The target is an animal profilin, a small actin-binding protein. The site on it takes in a short helical stretch, a nearby strand and the loops next to them, and the binder is a 90-residue helical miniprotein.

Target sequence: MSWDSYIDNLVAQTKDASGTAHADKACIIGIDGGAAWTSNGHACALQLQGSEGANIARCFKGKDFSAFMAGGIHVEGTKYQFLREEDGKLVLAKKKEHGSITLQASKTAVVIGHCPEGGQQGNLNKGVAVIAEYLESLGM

Starting binder sequence: GPYDYLASYAGNPAFHRLLLMFKVYVKRHGLSEQGIRDAEYVARRLGVELDPNVPREAEEFFKDYDPEYIEYLIRFFRRVRRHLERRARQ

In silico complex, binder last:
Amino acid sequence: MSWDSYIDNLVAQTKDASGTAHADKACIIGIDGGAAWTSNGHACALQLQGSEGANIARCFKGKDFSAFMAGGIHVEGTKYQFLREEDGKLVLAKKKEHGSITLQASKTAVVIGHCPEGGQQGNLNKGVAVIAEYLESLGM
Amino acid sequence: GPYDYLASYAGNPAFHRLLLMFKVYVKRHGLSEQGIRDAEYVARRLGVELDPNVPREAEEFFKDYDPEYIEYLIRFFRRVRRHLERRARQ
């Protein structure tokens, strides 16, 4: 039905040696149009608003991140500042006092995780990558 | 090749504006001579011309950004230049 167990797995994969998770919210959206695969009912759901999902999906589908680079990435109503992209599949962003966002595409989806202020984006990146690369391995 | 996706940026006005802001900012703050040369090459190849308002906009745009973003842009415009040079040889 929904992909919500992937949120749990992503969060768990961000844990450091002390057992602290560095993701507090995540979602998965489809790369064609940005419709959420994960539900907003999950306790750790990252809840995209308005056209945020479509805007994110469009950039990844076209592999043109100019909108992010010049205008930021809007997630749950907050504008995160673009930091960098890799290989047209990975995007990092952050916003002082709000934390960081990591987005990684598979063939058919974009996996999105949020790290709160004070957390380590490197740990967030690991959890996002595990999920996105798993989907990729399935041809998704 | 691995940089073929960069072709999509050439016609994007947001990319053009970012290029100009980057060039002016890096030059004003002395951040990278190579970054300036790469941005000038890209601007020339794409026909992007300076707007008098860009210097002020660049200062506002970059004032709160992490230095990591400038470092990324230096590398990014280097990649764009290399892509455009390969196309010129074809």

All structures and outcomes here come from a structural model, so treat them as plausible predictions that no experiment has checked. Each candidate makes one substitution in the baseline, meaning the best design so far, and is compared with it.

R37E reverses a charge on the binder's third helix, where the arginine has no stable contact with profilin. The predicted effect is neutral, so the starting design remains the baseline. The glutamate finds no partner either, which probably explains why its charge matters so little. Elsewhere, binder N12 picks up a hydrogen bond to target S66, with no evident benefit.

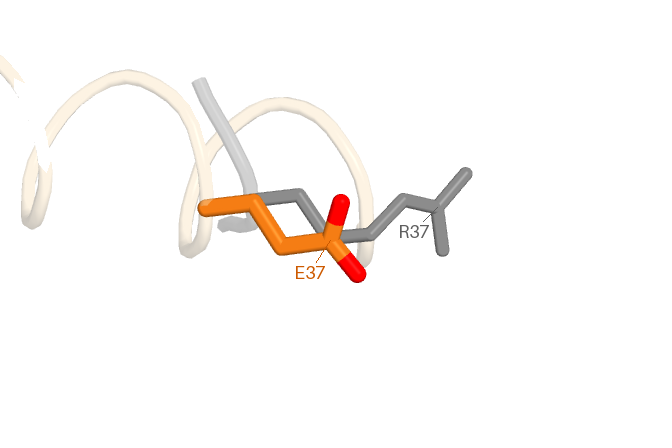
R37E, with the old side chain gray and the new one orange; target residues, blue in the close-ups, are too distant to be drawn here. Each close-up shows one of several predicted models, with close polar atoms joined by dashes; only those that persist from model to model count as bonds in the text.

Y72G removes a tyrosine from the binder's fifth helix that lies against target M69, F82, R84 and E85 and hydrogen bonds to E85. This is expected to hurt badly. The model cannot place the resulting binder with confidence, so there are no new contacts to interpret. Losing such a broad packing surface is a likely cause, and glycine may also loosen the helix.

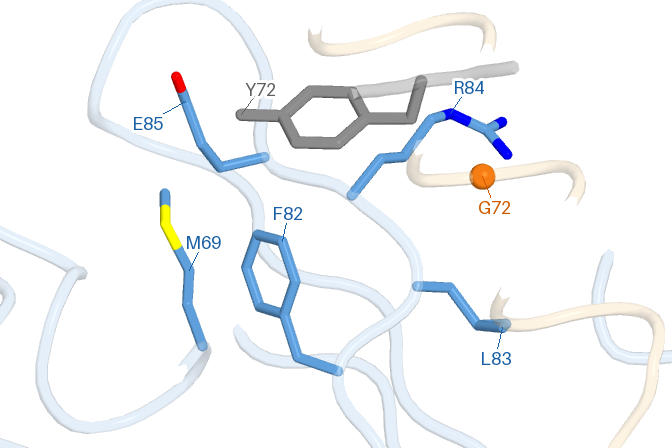
Y72G beside target M69, F82, L83, R84 and E85.

D64E lengthens an acidic side chain in a binder loop, where the aspartate only grazes target Q81. The prediction is essentially unchanged, and the baseline stays. Glutamate brushes Q81 just as lightly, so the extra reach appears to buy nothing.

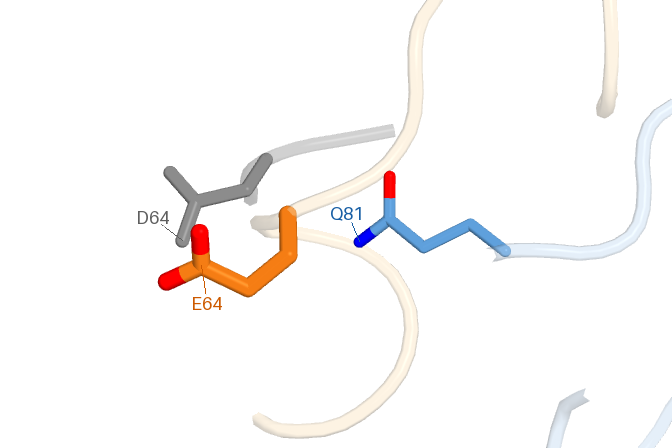
D64E with target Q81.

On the binder's fourth helix, F61 rests on target A70, and the next candidate is F61R. The result is a large predicted loss, with no reliable bound arrangement. Alanine offers only a small nonpolar surface, which a phenyl ring can cover and a charged side chain presumably suits poorly.

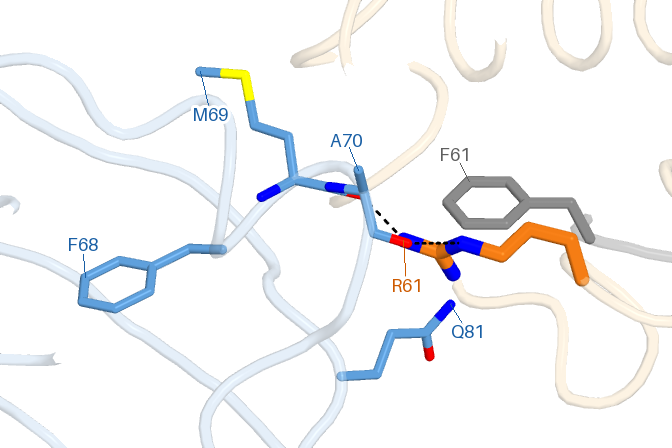
F61R near target F68, M69, A70 and Q81.

N12H replaces a binder loop asparagine that hydrogen bonds to target D64. The substitution is expected to hurt. Histidine leans on target S66 and no longer makes that bond. The compact amide seems to have the right geometry for the carboxylate, and touching a serine is apparently a poor trade.

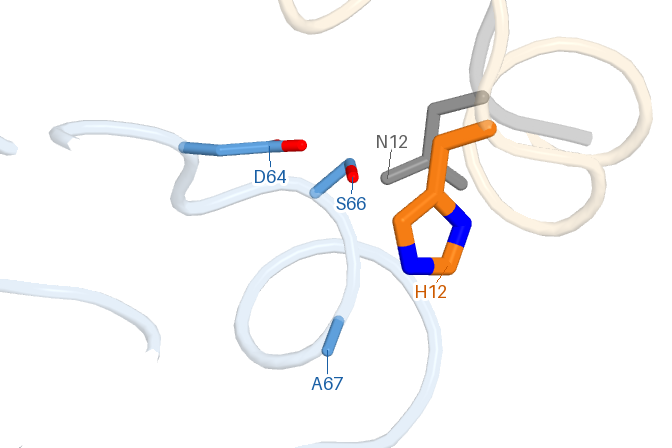
N12H alongside target D64, S66 and A67.

Binder R79, on the fifth helix, forms a salt bridge with target E85. Making R79H gives a predicted loss, and the binder's placement becomes uncertain. Histidine is shorter than arginine and mostly uncharged, so it may complement this acidic spot less well, though there is no dependable structure to confirm that.

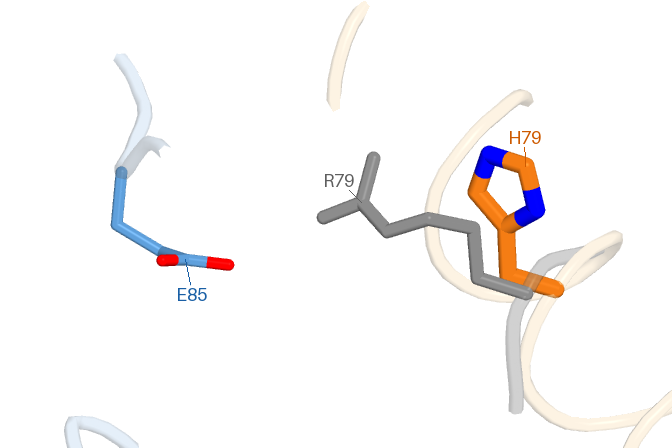
R79H with target E85.

A14I puts a larger, branched side chain on the binder's second helix, where alanine touches target S66. This is a large predicted gain, and the candidate becomes the baseline. Isoleucine sits against the same serine and adds no new partner, so the contacts alone don't explain the size of the effect. It may fill space beside the target helix that a methyl group leaves open.

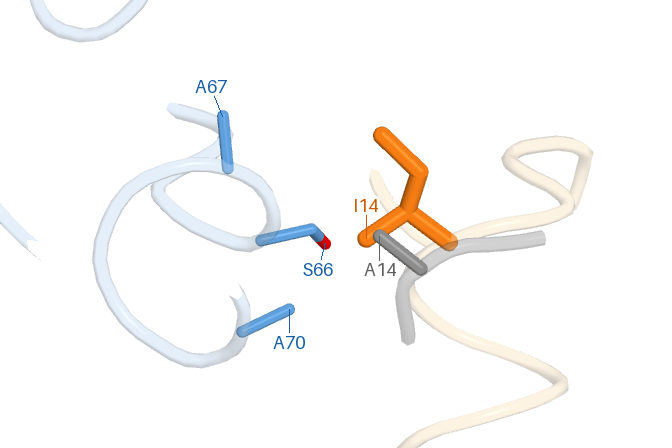
A14I next to target S66, A67 and A70.

Y69Q changes a tyrosine on the binder's fifth helix that nestles against target M69, F82 and L83 and hydrogen bonds to the M69 backbone. Against the new baseline, it is expected to hurt. Glutamine contacts target Q81 and L83 and bonds to the F82 backbone, but leaves M69. Binder Y9 also loses its contact with M69, and binder D66 stops packing against target K94. A replacement hydrogen bond apparently cannot make up for the ring's coverage of the methionine.

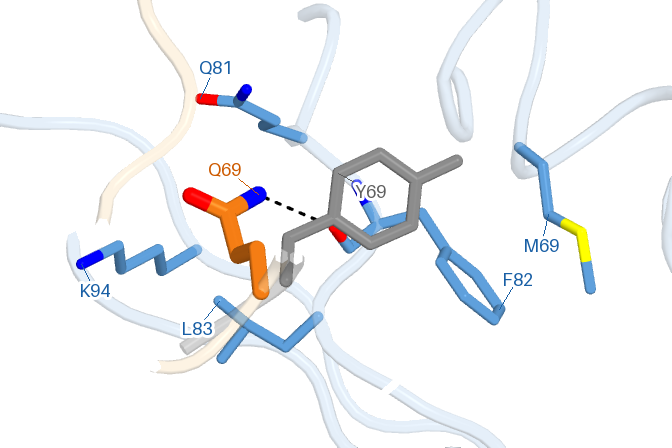
Y69Q among target M69, Q81, F82, L83 and K94.

Y72Q puts a polar amide in place of the binder tyrosine that spans target M69, F82, R84 and E85. The predicted loss is large. Glutamine reaches only target L83 and R84, giving up the hydrophobic contacts with M69 and F82 as well as the hydrogen bond to E85. Since glutamine is comfortable in helices, this suggests that the glycine result also owes much to the missing tyrosine.

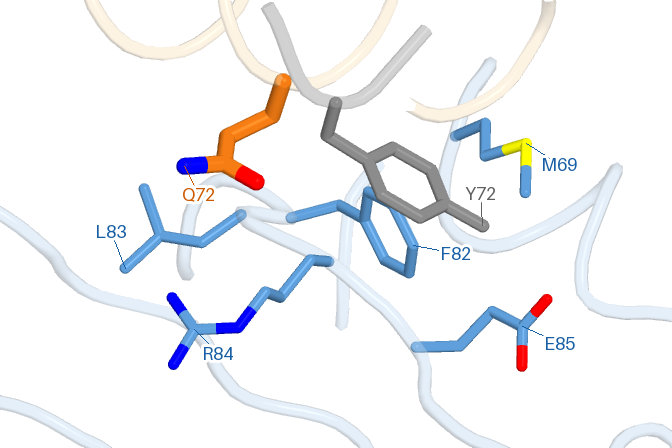
Y72Q with target M69 and the stretch from F82 to E85.

On the binder's first helix, Y5 lies against target K63, E85, D87 and G88 and hydrogen bonds to E85. The substitution Y5R is expected to hurt a great deal. Arginine keeps the K63 contact and forms a salt bridge with E85, but leaves D87 and G88. Binder S8 also loses its hydrogen bond to the K63 backbone, and binder Y9 comes away from target F65 and M69. The ring probably helps seat this whole helix in a way that charge pairing does not.

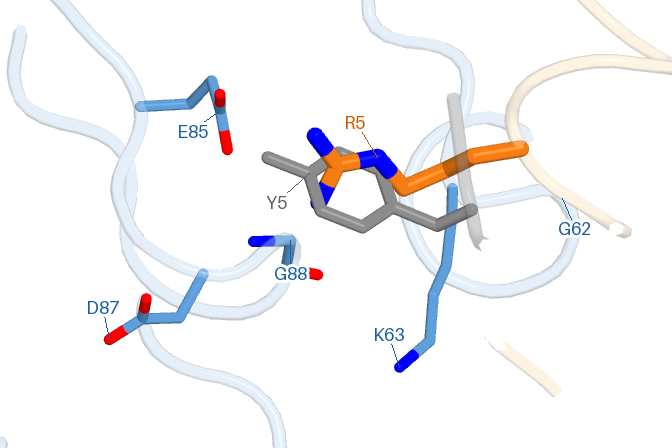
Y5R surrounded by target G62, K63, E85, D87 and G88.

L18F enlarges a hydrophobic residue on the binder's second helix that touches target M69. It comes out as a predicted loss. Phenylalanine reaches both M69 and target A70, but binder Y69 and Y72 stop packing against M69, and binder D66 against target K94. The likely problem is crowding, with one residue gaining surface at its neighbors' expense.

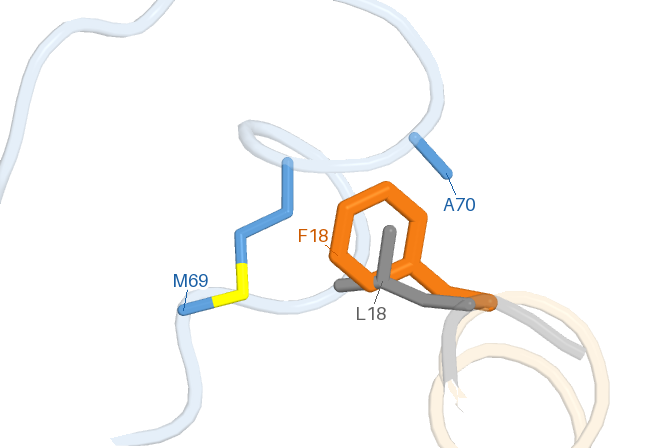
L18F beside target M69 and A70.

I36A trims a side chain on the binder's third helix that has no persistent contact with profilin. It is expected to help, and it joins A14I in the baseline. Alanine makes no steady contact either, although binder E68 now rests against target L83. A small shift in how the binder's helices settle together could be responsible, but the contacts give no direct explanation.

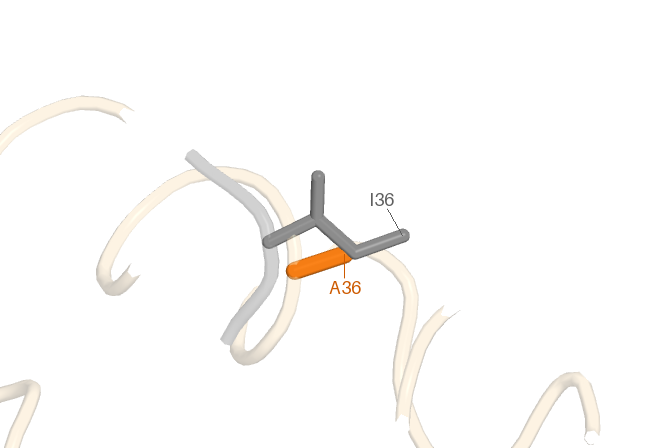
I36A, with no target residue near enough to draw.

E68P alters a glutamate near the start of the binder's fifth helix, which touches target L83 and forms a salt bridge with target R84. The model predicts a loss. Proline keeps neither interaction, and binder D66 also parts from L83. A new hydrogen bond from binder S8 to the backbone of target G62 does not compensate. The missing charge pair is a plausible cause, perhaps along with proline's constraint on the backbone.

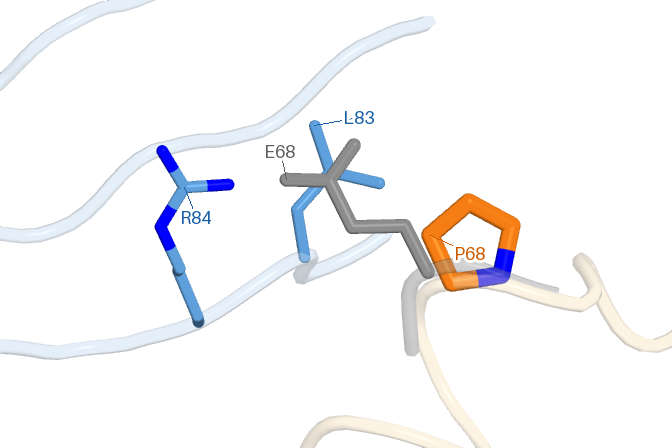
E68P with target L83 and R84.

E68W swaps the same binder glutamate, with its contacts to target L83 and R84, for a bulky aromatic. Here the predicted loss is large. Tryptophan still touches L83 but cannot form the salt bridge. Binder D66 loses L83 and binder Y69 loses its packing against target M69, while binder S8 again gains the bond to target G62. Both substitutions point to the value of an acid facing R84, and tryptophan's bulk may disturb its neighbors as well.

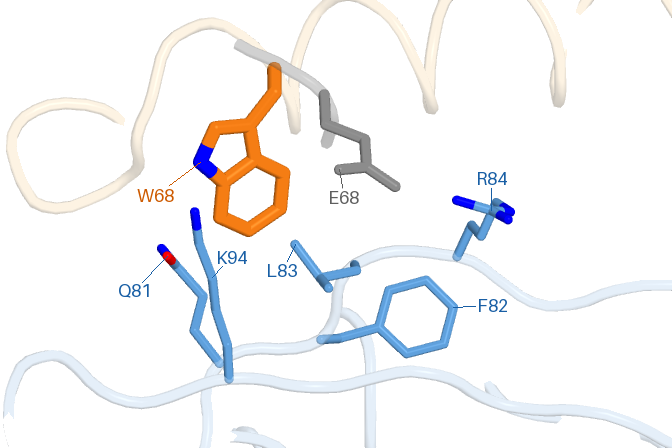
E68W near target Q81, F82, L83, R84 and K94.

S8N modifies a serine on the binder's first helix that hydrogen bonds to the backbone of target K63. This brings a predicted gain and is carried forward with A14I and I36A. Asparagine bonds to the backbones of both target G62 and K63, probably because its longer amide can bridge them. The gain comes even though binder E68 no longer touches target L83 and binder R79 loses its salt bridge with target E85, so that bridge seems not to be indispensable.

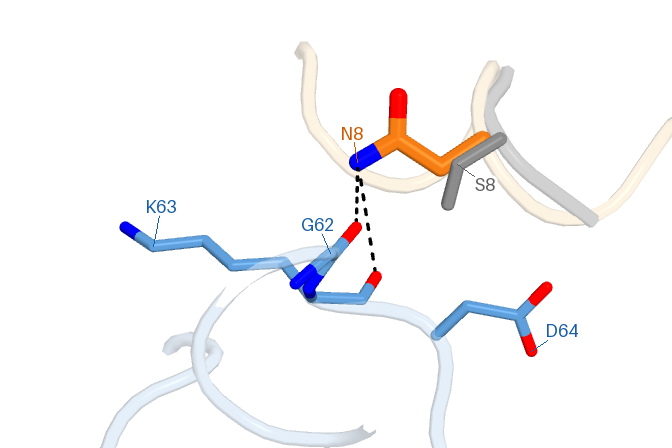
S8N alongside target G62, K63 and D64.

Y72L offers an aliphatic replacement for the binder tyrosine that covers target M69, F82, R84 and E85. It is expected to hurt severely. Like glutamine, leucine contacts only target L83 and R84 and makes no hydrogen bond to E85. Binder Y9 gains contact with target S66 and the salt bridge from binder R79 returns, while binder D66 loses L83. Hydrophobicity alone looks insufficient, and the position probably needs tyrosine's reach, flat ring or hydroxyl.

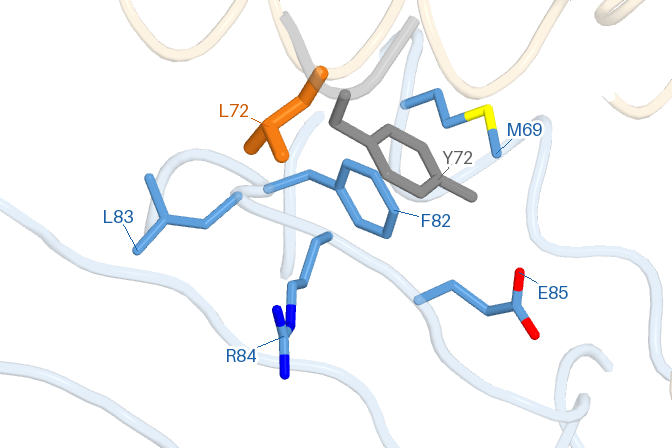
Y72L shown against target M69, F82, L83, R84 and E85.

F61D places a short acid where the binder's phenylalanine covers target A70. The outcome is a predicted loss. Aspartate makes no lasting contact with profilin. With both a positive and a negative replacement faring worse, the simplest reading is that the nonpolar contact is what matters here.

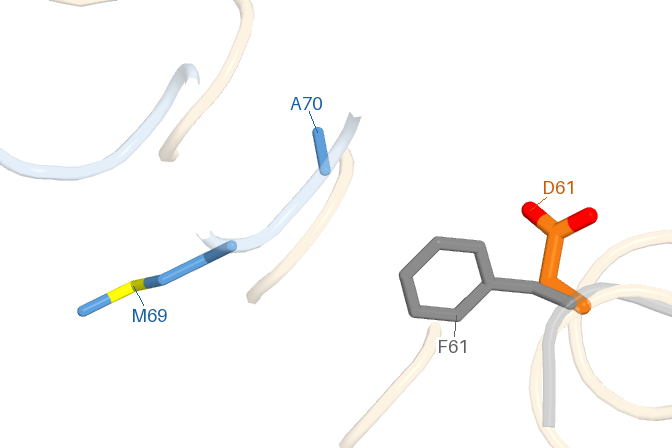
F61D with target M69 and A70.

In the current baseline, binder loop residue D66 touches target L83. D66I makes it hydrophobic, with neither a gain nor a loss predicted, so the aspartate stays. Isoleucine contacts target Q81 as well as L83, and binder E68 regains its contact with L83. Extra packing in this loop seems to count for little.

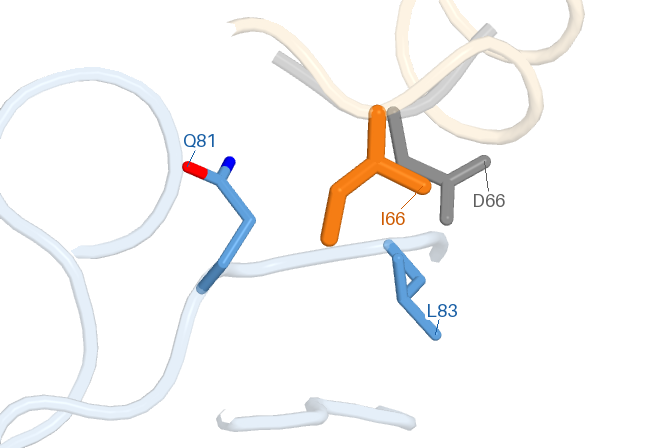
D66I beside target Q81 and L83.

D66V tries a smaller branched side chain in place of that binder aspartate next to target L83. It is expected to make no real difference and is not kept. Valine gives up the L83 contact and shows a backbone hydrogen bond with target Q81. The position appears tolerant, since quite different contacts give similar results.

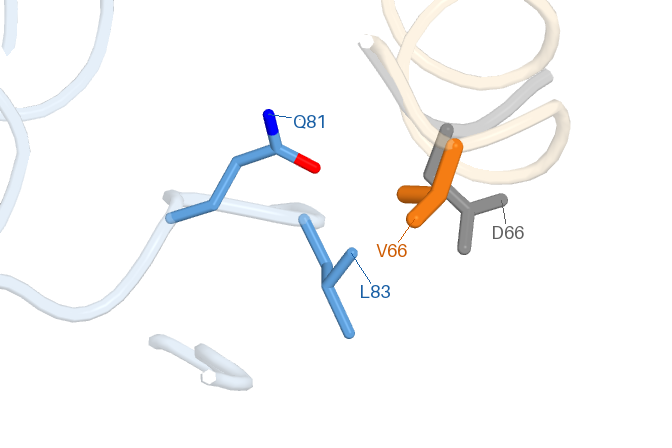
D66V with target Q81 and L83.

The best design overall carries S8N, A14I and I36A, which together amount to a large predicted gain over the start, and its interface is modelled with confidence.

Final binder sequence: GPYDYLANYAGNPIFHRLLLMFKVYVKRHGLSEQGARDAEYVARRLGVELDPNVPREAEEFFKDYDPEYIEYLIRFFRRVRRHLERRARQ

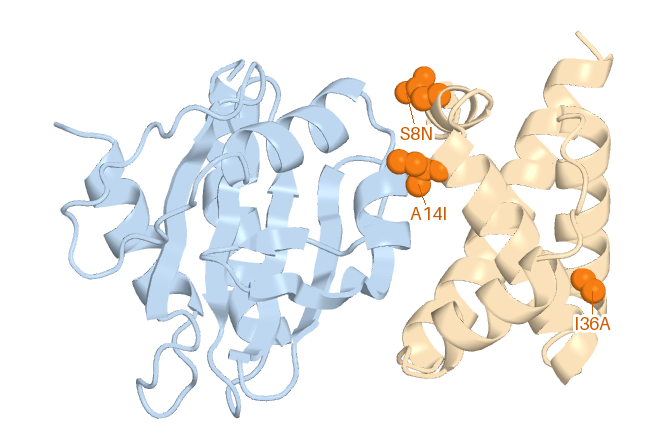
The whole final complex, with profilin pale blue, the binder pale orange and the side chains changed by S8N, A14I and I36A as orange spheres.

For a binder to this site, the predictions favor a snug, largely aromatic cluster around target M69, supplied here by binder Y9, L18, Y69, Y72 and F76. Y9 and F76 are never varied, so their roles rest on contacts alone. Tyrosine is preferred at binder positions 69 and 72, where it links the target's helix and strand, and at position 5, where it lies along the loops and bonds to target E85. Along the target helix, the binder does best with leucine at 18, phenylalanine at 61 and isoleucine at 14.

Around that core, the predictions favor well-matched polar side chains: asparagine at binder position 8 for the backbone of target G62 and K63, asparagine at 12 for target D64, and glutamate at 68 for target R84. Arginine is preferred to histidine at binder position 79, and alanine to isoleucine at 36, away from the interface. Binder positions 37, 64 and 66 tolerate the substitutions tried. The changes to avoid are trading interface aromatics for smaller or charged residues, removing the acid opposite target R84, and adding bulk that pushes the tyrosines off target M69.